The starting design is a 115-residue nanobody, modelled against a ferredoxin from an unclassified Castellaniella. Nothing here is measured in a laboratory: the structures and the effect of each mutation are computed predictions.

Target: MYIILTSKPGVYSATIRIGGTPIETYQYLFYGRCKAVFSLVRIDADIKIDIVEDTPPHIRNVVSSKFLDHFDTLDEARAELNHLVHFGGLDAVLQRCEPSGAVA

Starting design: QVQLVESGGGLVQAGGSLRLSCAASGFTFSLATMAWYRQAPGKEREWVAAILILTGNTKYADSVKGRFTISRDNAKNTVYLQMNSLKPEDTAVYYCYVDFLFDYWGQGTQVTVSA

Predicted structure:
Amino acid sequence: MYIILTSKPGVYSATIRIGGTPIETYQYLFYGRCKAVFSLVRIDADIKIDIVEDTPPHIRNVVSSKFLDHFDTLDEARAELNHLVHFGGLDAVLQRCEPSGAVA
Amino acid sequence: QVQLVESGGGLVQAGGSLRLSCAASGFTFSLATMAWYRQAPGKEREWVAAILILTGNTKYADSVKGRFTISRDNAKNTVYLQMNSLKPEDTAVYYCYVDFLFDYWGQGTQVTVSA
């Protein structure tokens, strides 16, 4: 199953330590500014996600992926990202980035 | 499409309470930061409270700390503002706001606090 891991520059950063395999990563650009970074992550079971707020005092929370939407297929997760682009109109761009070529 | 529907505004005497609701749809609720802003006549819109939906962490403007509580109901995709110990200076149009990937504003709900 798949989740969309989201980081929002200037708001919070989301990372995983174990249990998920990042497949594709995208930057969401609105008027040329990165408003979000999305990672499509394959998981076999729910995982722990570290959420660190980007402003002092940089509050850290551990959040279970069970609170995120799950997708049965990668194509369903991609469809959700494409849906998000349509809300941004012509001024929104979704750009694939690392690890689109799979660094490993 | 994104929709934000505010409700719960009205007229209340000083010291009273109101609960505002903002029902949200058309976006991934869990990934949003949601907030309440207010605008009194002749003043700039000011931030009141915010909640990071993913963590449930909240922040408040100093003018409302201890009197207002922002909360969420993830099953209903709804954010609330519980306003207690209301003062005449709390009189404003209250706006629901979402920062998901873009800014969306509700239409506003009027809160009037009489002396």
């Amino acid at each position: 199953m798949y989740i969309i891991l989201t980081s929002k520059p200037g708001v919070y950063s989301a990372t995983i330590r174990i249990g998920g395999t990042p497949i594709e990563t995208y930057q969401y650009l609105f008027y040329g500014r990165c408003k979000a970074v999305f990672s499509l992550v394959r998981i076999d079971a729910d995982i722990k996600i570290d959420i660190v707020e980007d402003t002092p005092p940089h509050i850290r929370n551990v959040v279970s992926s069970k609170f995120l939407d799950h997708f049965d297929t990668l194509d369903e997760a991609r469809a959700e990202l494409n849906h998000l682009v349509h809300f941004g109109g012509l001024d929104a761009v979704l750009q694939r980035c690392e690890p689109s070529g799979a660094v490993a | 499409q994104v929709q934000l529907v505010e409700s719960g505004g009205g007229l209340v005497q000083a010291g009273g309470s109101l609960r505002l609701s903002c029902a949200a749809s058309g976006f991934t609720f869990s990934l949003a930061t949601m907030a309440w802003y207010r605008q009194a006549p002749g003043k700039e819109r000011e931030w009141v409270a915010a909640i990071l939906i993913l963590t449930g962490n909240t922040k408040y403007a100093d003018s409302v700390k201890g009197r207002f509580t922002i909360s969420r109901d993830n099953a209903k995709n709804t954010v609330y503002l519980q306003m207690n110990s209301l003062k005449p200076e709390d009189t404003a149009v209250y706006y629901c706001y979402v920062d998901f990937l873009f800014d969306y504003w509700g239409q506003g709900t009027q809160v009037t606090v009489s002396a």

Residues are numbered sequentially along each chain, not by an antibody scheme. The binder rests on two loops. In CDR2, L52, L54 and T55 lie against target Y12, I51, N61 and V63, while N57 and K59 make polar contacts with target E53. In CDR3, D99 forms a backbone hydrogen bond with target K8, and F100, L101 and F102 cover target Y28, F38, L84 and F87. Each step mutates the parent sequence, the best design up to that point.

## Step 1: F102→Q and Y104→W

Binder F102 rests on target F87, which binder Y104 only grazes. The predicted consequence of the pair is strengthened binding, and both mutations are kept. Q102 lies against target F30 and G88, while W104 and framework V2 take up F87. The larger indole may cover F87 and free position 102 for other contacts, though neither mutation is tested alone.

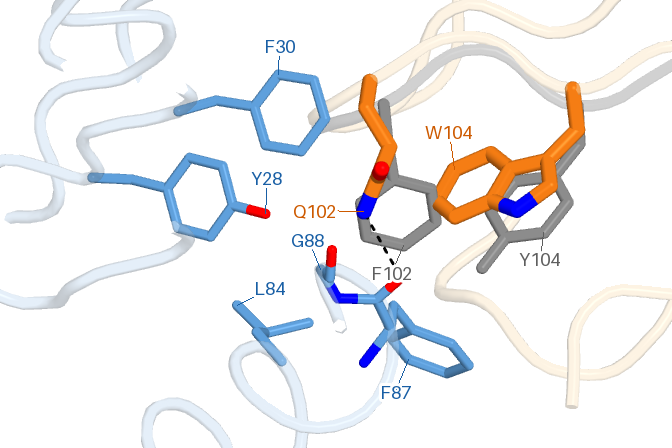
F102→Q and Y104→W near target F30, F87 and G88, with old side chains gray, new ones orange and target residues blue. Each close-up shows one of several predicted models, with close polar atoms joined by dashes; the text goes by what most predictions agree on, which may be fewer bonds.

## Step 2: T33→R, T55→R and Q102→S

Binder T33, in CDR1, brushes target K8 and V11; T55 meets target I51 and N61, and Q102 meets target F30 and G88. When these mutations are introduced, the modelled complex is far weaker, so the parent stays. No reliable pose emerges. Arginine may be too long for either threonine site, but the cause is unresolved.

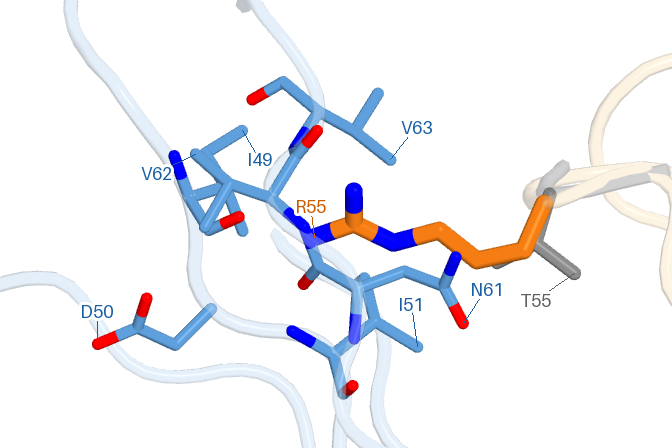
T55→R, laid onto the earlier pose, near target I51, N61 and V63.

## Step 3: T55→D

Binder T55 sits against target I51 and N61. For this mutation, predicted binding is greatly weakened relative to the parent sequence, and it is dropped. The binder cannot be placed with confidence. Aspartate probably fits poorly because it removes a methyl group beside target I51 and brings negative charge near target E53.

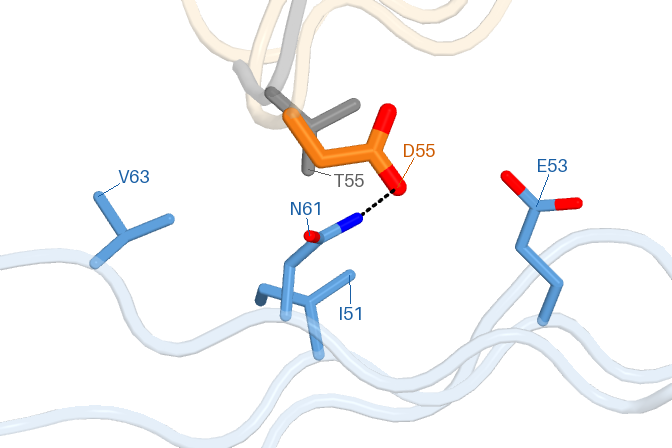
T55→D beside target I51, E53, N61 and V63.

## Step 4: L31→Y and N57→A

Binder L31 touches target T6, and N57 hydrogen-bonds to target E53 and N61. This variant is expected to bind more weakly than the parent sequence and is set aside. Its placement is uncertain. Alanine cannot make the amide's hydrogen bonds and tyrosine may crowd CDR1, so either could be responsible.

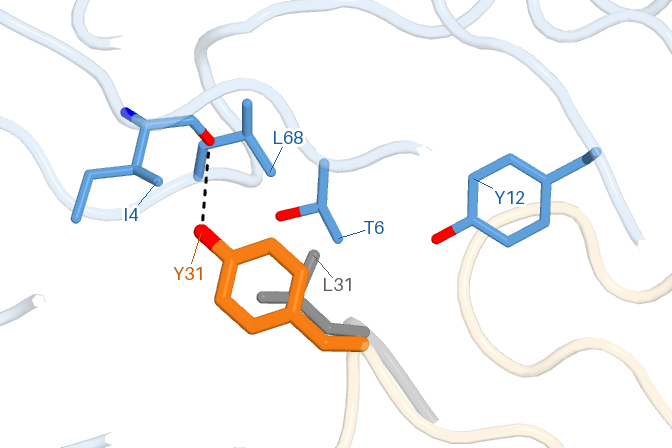
L31→Y near target I4, T6, Y12 and L68.

## Step 5: L54→F

In the parent sequence, binder L54 lies against target Y12 and I51. The computed consequence is weakened binding, so leucine stays. The ring keeps target I51 and reaches V63 and L68, but leaves Y12. Shape seems to matter more than added hydrophobic bulk here.

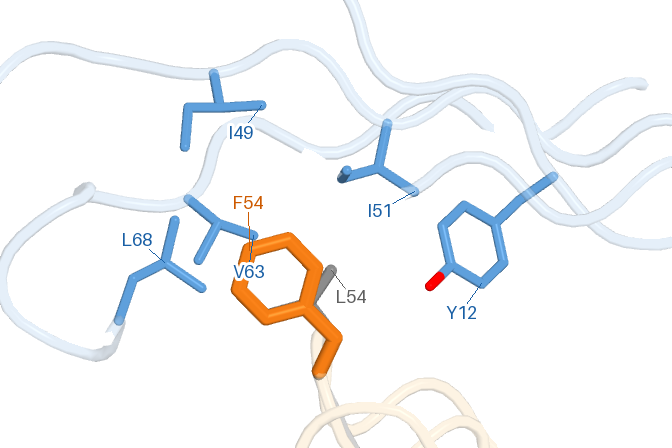
L54→F among target Y12, I51, V63 and L68.

## Step 6: L54→I

Binder L54 again starts against target Y12 and I51. When isoleucine is introduced, the predicted complex is tighter, and the mutation is carried forward. I54 retains only target Y12, and binder W104 loses target F87, so the contacts do not explain the gain. Branching at the β-carbon may suit the loop's conformation.

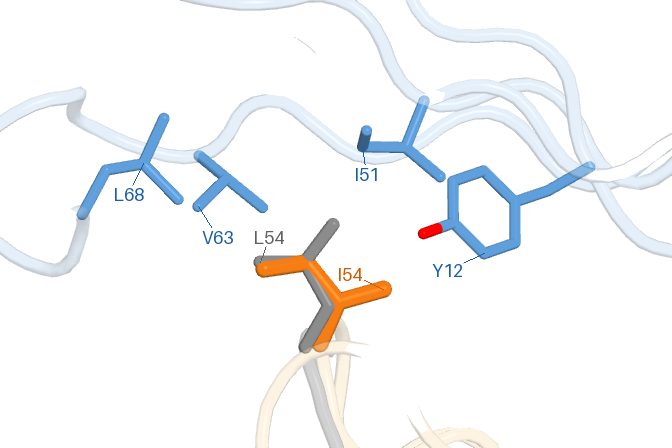
L54→I among target Y12, I51, V63 and L68.

## Step 7: L52→I, F100→W and L101→K

Binder L52 contacts target Y12 and E53, F100 contacts target L84, and L101 nestles among target Y28, F38 and L84. Predicted binding falls far below that of the parent sequence, which is retained. The binder docks differently, with W100 on target N61, K101 grazing that residue and I52 just reaching target L68. A charged lysine in the hydrophobic pocket is a plausible cause, though it is not isolated.

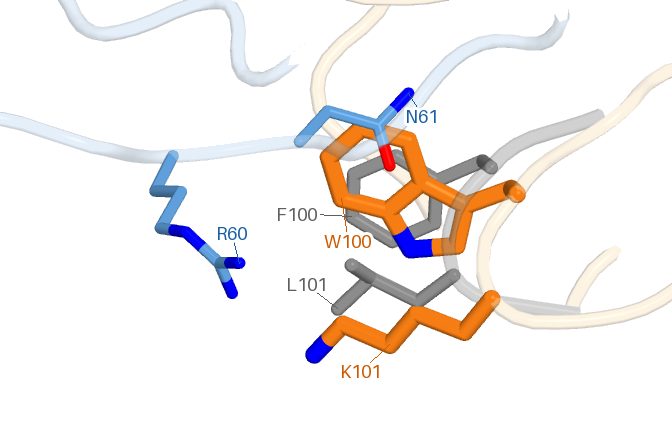
L101→K and F100→W near target R60 and N61, with the old binder laid onto the new pose.

## Step 8: L101→Y

Binder L101 occupies the pocket formed by target Y28, F38 and L84. The tyrosine variant is predicted to bind far more weakly than the parent sequence and is discarded. Y101 keeps those neighbours and adds target A36, but binder D99 loses its salt bridge to target K35, and Q102 its hydrogen bond to the backbone of target F87. The rigid ring probably fits only by displacing the surrounding loop.

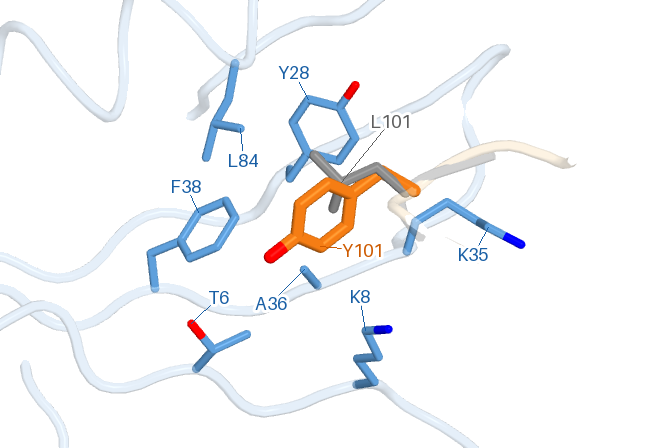
L101→Y with target Y28, K35, A36, F38 and L84.

## Step 9: L52→I, D99→E and L101→M

Binder L52 touches target Y12 and E53, D99 engages target K8 and K35, and L101 sits among target Y28, F38 and L84. The predicted consequence is greatly strengthened binding, and all three mutations enter the parent sequence.

I52 adds target V11, and E99 forms salt bridges with both target lysines, where aspartate bridged only K35. M101 keeps the pocket, adds target F87 and makes a backbone hydrogen bond with target Y28. Elsewhere, binder I54 gains target V63 and W104 regains F87. The reach of glutamate and the flexibility of methionine may both help, but the credit belongs to the set.

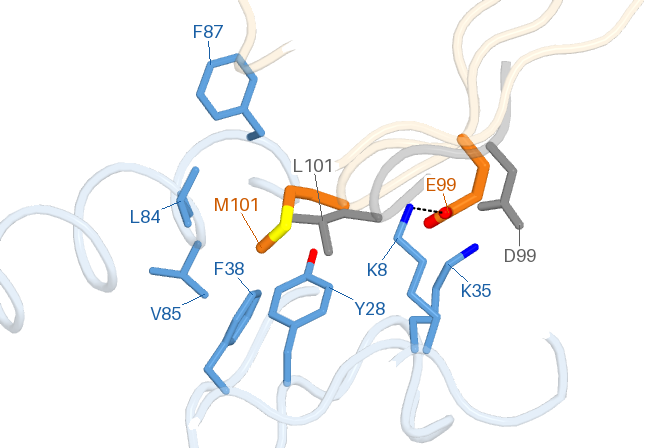
L101→M and D99→E with target K8, Y28, K35, F38, L84 and F87.

## Step 10: T55→Y, N57→I and K59→A

Binder T55 meets target I51 and N61, N57 bonds to target E53 and N61, and K59 hydrogen-bonds to the target's own T55. With these mutations, the modelled complex is far weaker, and none is kept. The binder shifts: Y55 extends to target T6, Y12 and L68, I57 settles on target I51, N61 and V63, and A59 has no lasting partner. The new packing apparently cannot replace the lost hydrogen bonds.

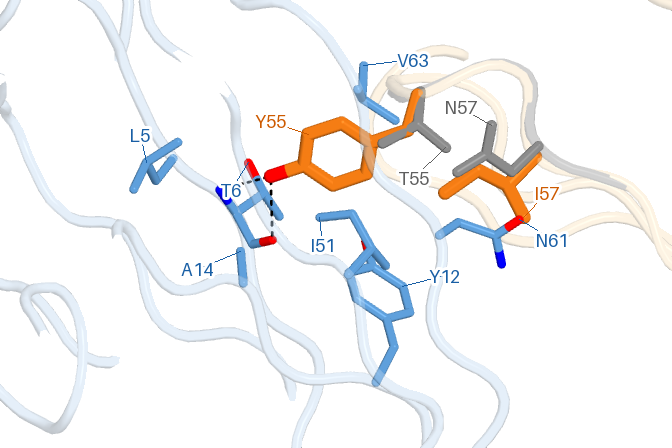
T55→Y and N57→I near target T6, Y12, I51, N61 and V63, with the old binder laid onto the new pose.

## Step 11: G26→R, M101→L and D103→E

Binder G26 grazes target F87, M101 spans the pocket from target Y28 to F87, and D103 pairs with target K35. Computed binding is greatly weakened relative to the parent sequence, which stands. R26 and E103 find no steady partner, L101 misses target F87, and binder E99 loses its bridge to K35. Losing both salt bridges to that lysine probably contributes.

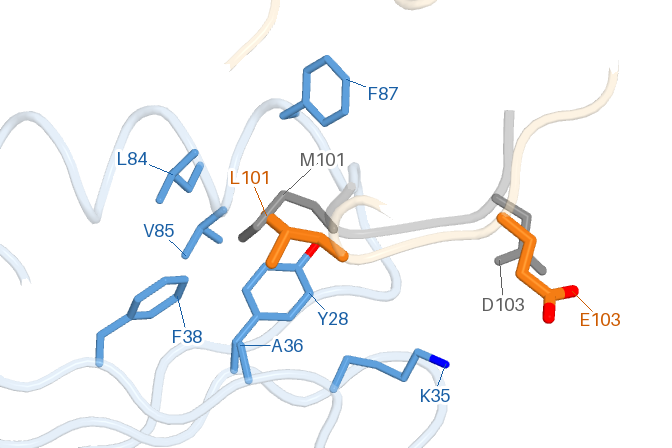
M101→L and D103→E with target Y28, K35, F38, L84 and F87.

## Step 12: E99→D, M101→L and Q102→G

Binder E99 bridges target K8 and K35, M101 fills its pocket, and Q102 contacts target F30 and the F87 backbone. This variant is expected to bind far more weakly than the parent sequence and is dropped. D99 loses the salt bridge to target K8, L101 loses F87, and G102 only skims target F30 and K35. Each shorter residue appears to give up reach.

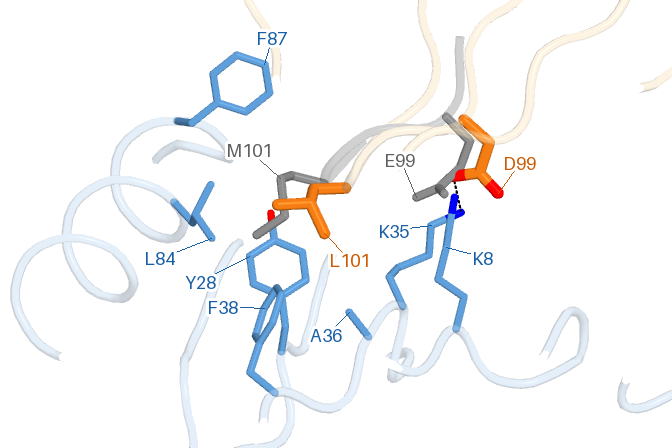
M101→L and E99→D with target K8, Y28, K35, F38 and F87.

## Step 13: I52→P

Binder I52 lies against target V11, Y12 and E53. The predicted consequence is greatly weakened binding, so isoleucine remains. No dependable pose is found. Proline restricts the backbone and lacks an amide hydrogen, which may distort the start of CDR2.

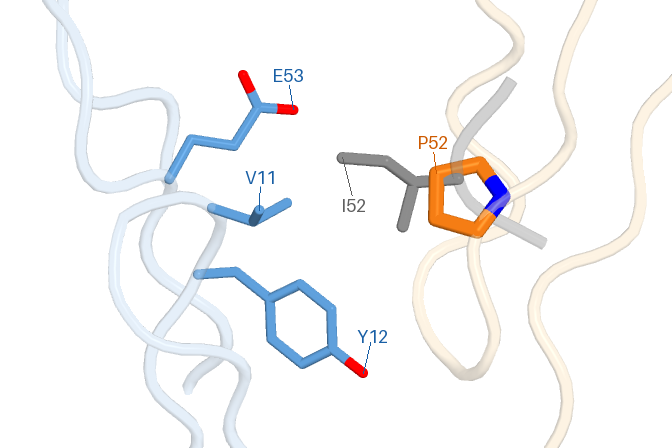
I52→P beside target V11, Y12 and E53.

## Step 14: G26→K and T55→D

Binder G26 brushes target F87, and T55 rests on target I51 and N61. When both mutations are introduced, the computed complex is far weaker, and the parent stays. The pose is unresolved. T55→D had a similar effect alone in step 3, so this says little about the lysine.

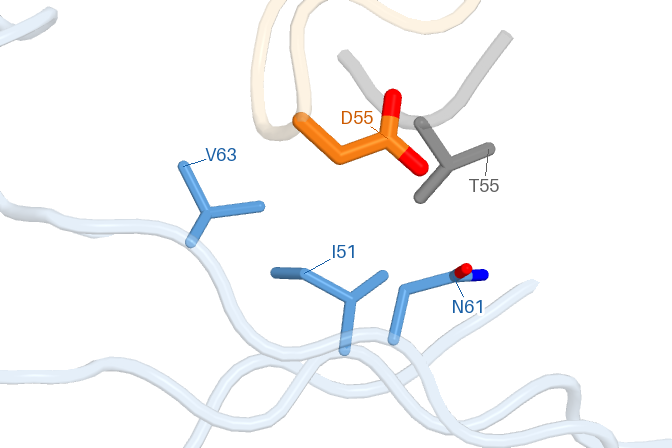
T55→D beside target I51, N61 and V63.

## Step 15: F27→E and N57→D

Binder F27 leans on target F87, and N57 bonds to target E53 and N61. Predicted binding drops far below that of the parent sequence, and neither mutation is kept. There is no trustworthy pose, but the chemistry suggests two costs. Glutamate removes an aromatic contact, and aspartate replaces a hydrogen-bond donor with a charge that would repel target E53.

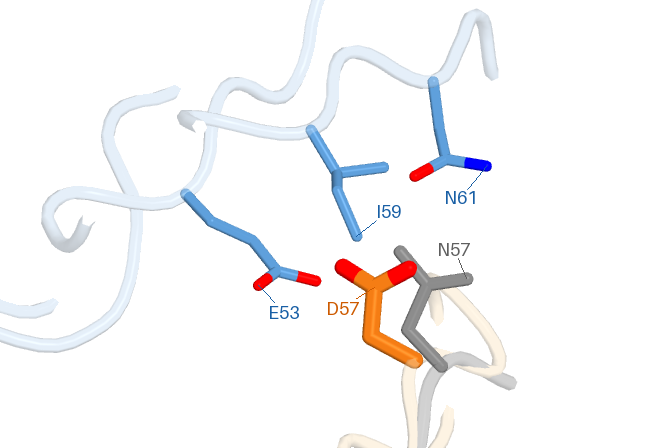
N57→D, laid onto the earlier pose, near target E53, I59 and N61.

## Step 16: T55→I, M101→L and W104→Y

Binder T55 touches target I51 and N61, while M101 and W104 share target F87. This binder is predicted to bind far more weakly than the parent sequence and is set aside. Its position on the target is uncertain. Thinner coverage of F87 or loss of the threonine hydroxyl could contribute.

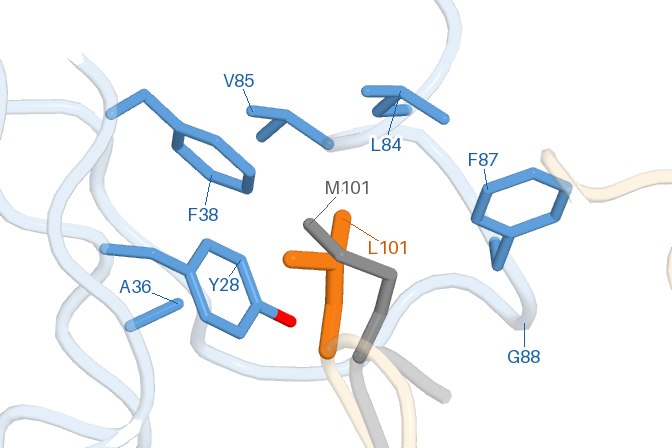
M101→L with target Y28, F38, L84 and F87.

## Step 17: I54→L, M101→L and Q102→D

Binder I54 contacts target Y12, I51 and V63, M101 holds the pocket beside target Y28, and Q102 meets target F30 and the F87 backbone. The modelled consequence is greatly weakened binding, leaving the parent unchanged. No clear pose emerges. Two mutations undo earlier accepted changes, and aspartate probably cannot reproduce glutamine's hydrogen bond, but their shares are unknown.

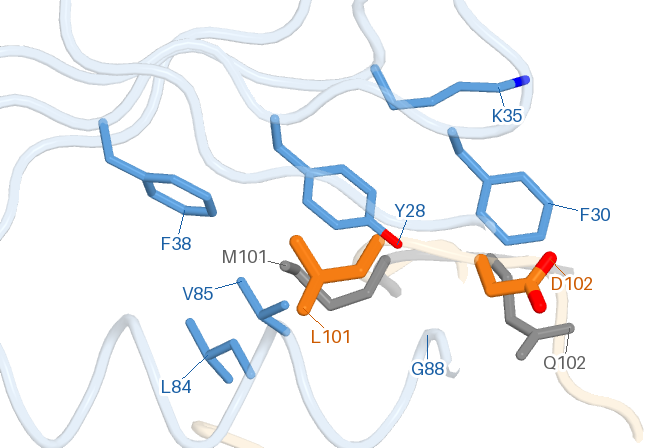
M101→L and Q102→D with target Y28, F30, K35, F38 and L84.

## The resulting design

The best design is that of step 9, predicted to bind far more strongly than the start. It carries L52→I, L54→I, D99→E, L101→M, F102→Q and Y104→W.

Final design: QVQLVESGGGLVQAGGSLRLSCAASGFTFSLATMAWYRQAPGKEREWVAAIIIITGNTKYADSVKGRFTISRDNAKNTVYLQMNSLKPEDTAVYYCYVEFMQDWWGQGTQVTVSA

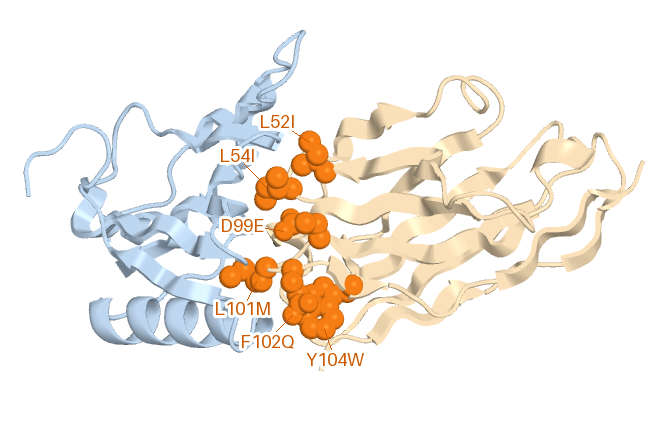
The final complex, with the target pale blue, the binder pale orange and side chains that differ from the start as orange spheres.

## What this target wants

In CDR3, the predictions favor a flexible, nonpolar methionine at 101 among target Y28, F38, L84 and F87. Around it they favor acidic E99 between target K8 and K35, D103 beside K35, and a neutral glutamine at 102. Binder F27, F100 and W104 surround target F87 with aromatic rings. Most of these preferences rest on grouped mutations.

In CDR2, they favor isoleucines at 52 and 54 against target Y12, a small neutral threonine at 55, and an asparagine at 57 to hydrogen-bond with target E53 and N61.

Single mutations argue against proline at binder position 52, phenylalanine at 54, aspartate at 55 and tyrosine at 101. Less directly, the predictions disfavor charge at 101, shorter side chains across CDR3, and added hydrophobic contact that costs the neighbouring hydrogen bonds and salt bridges.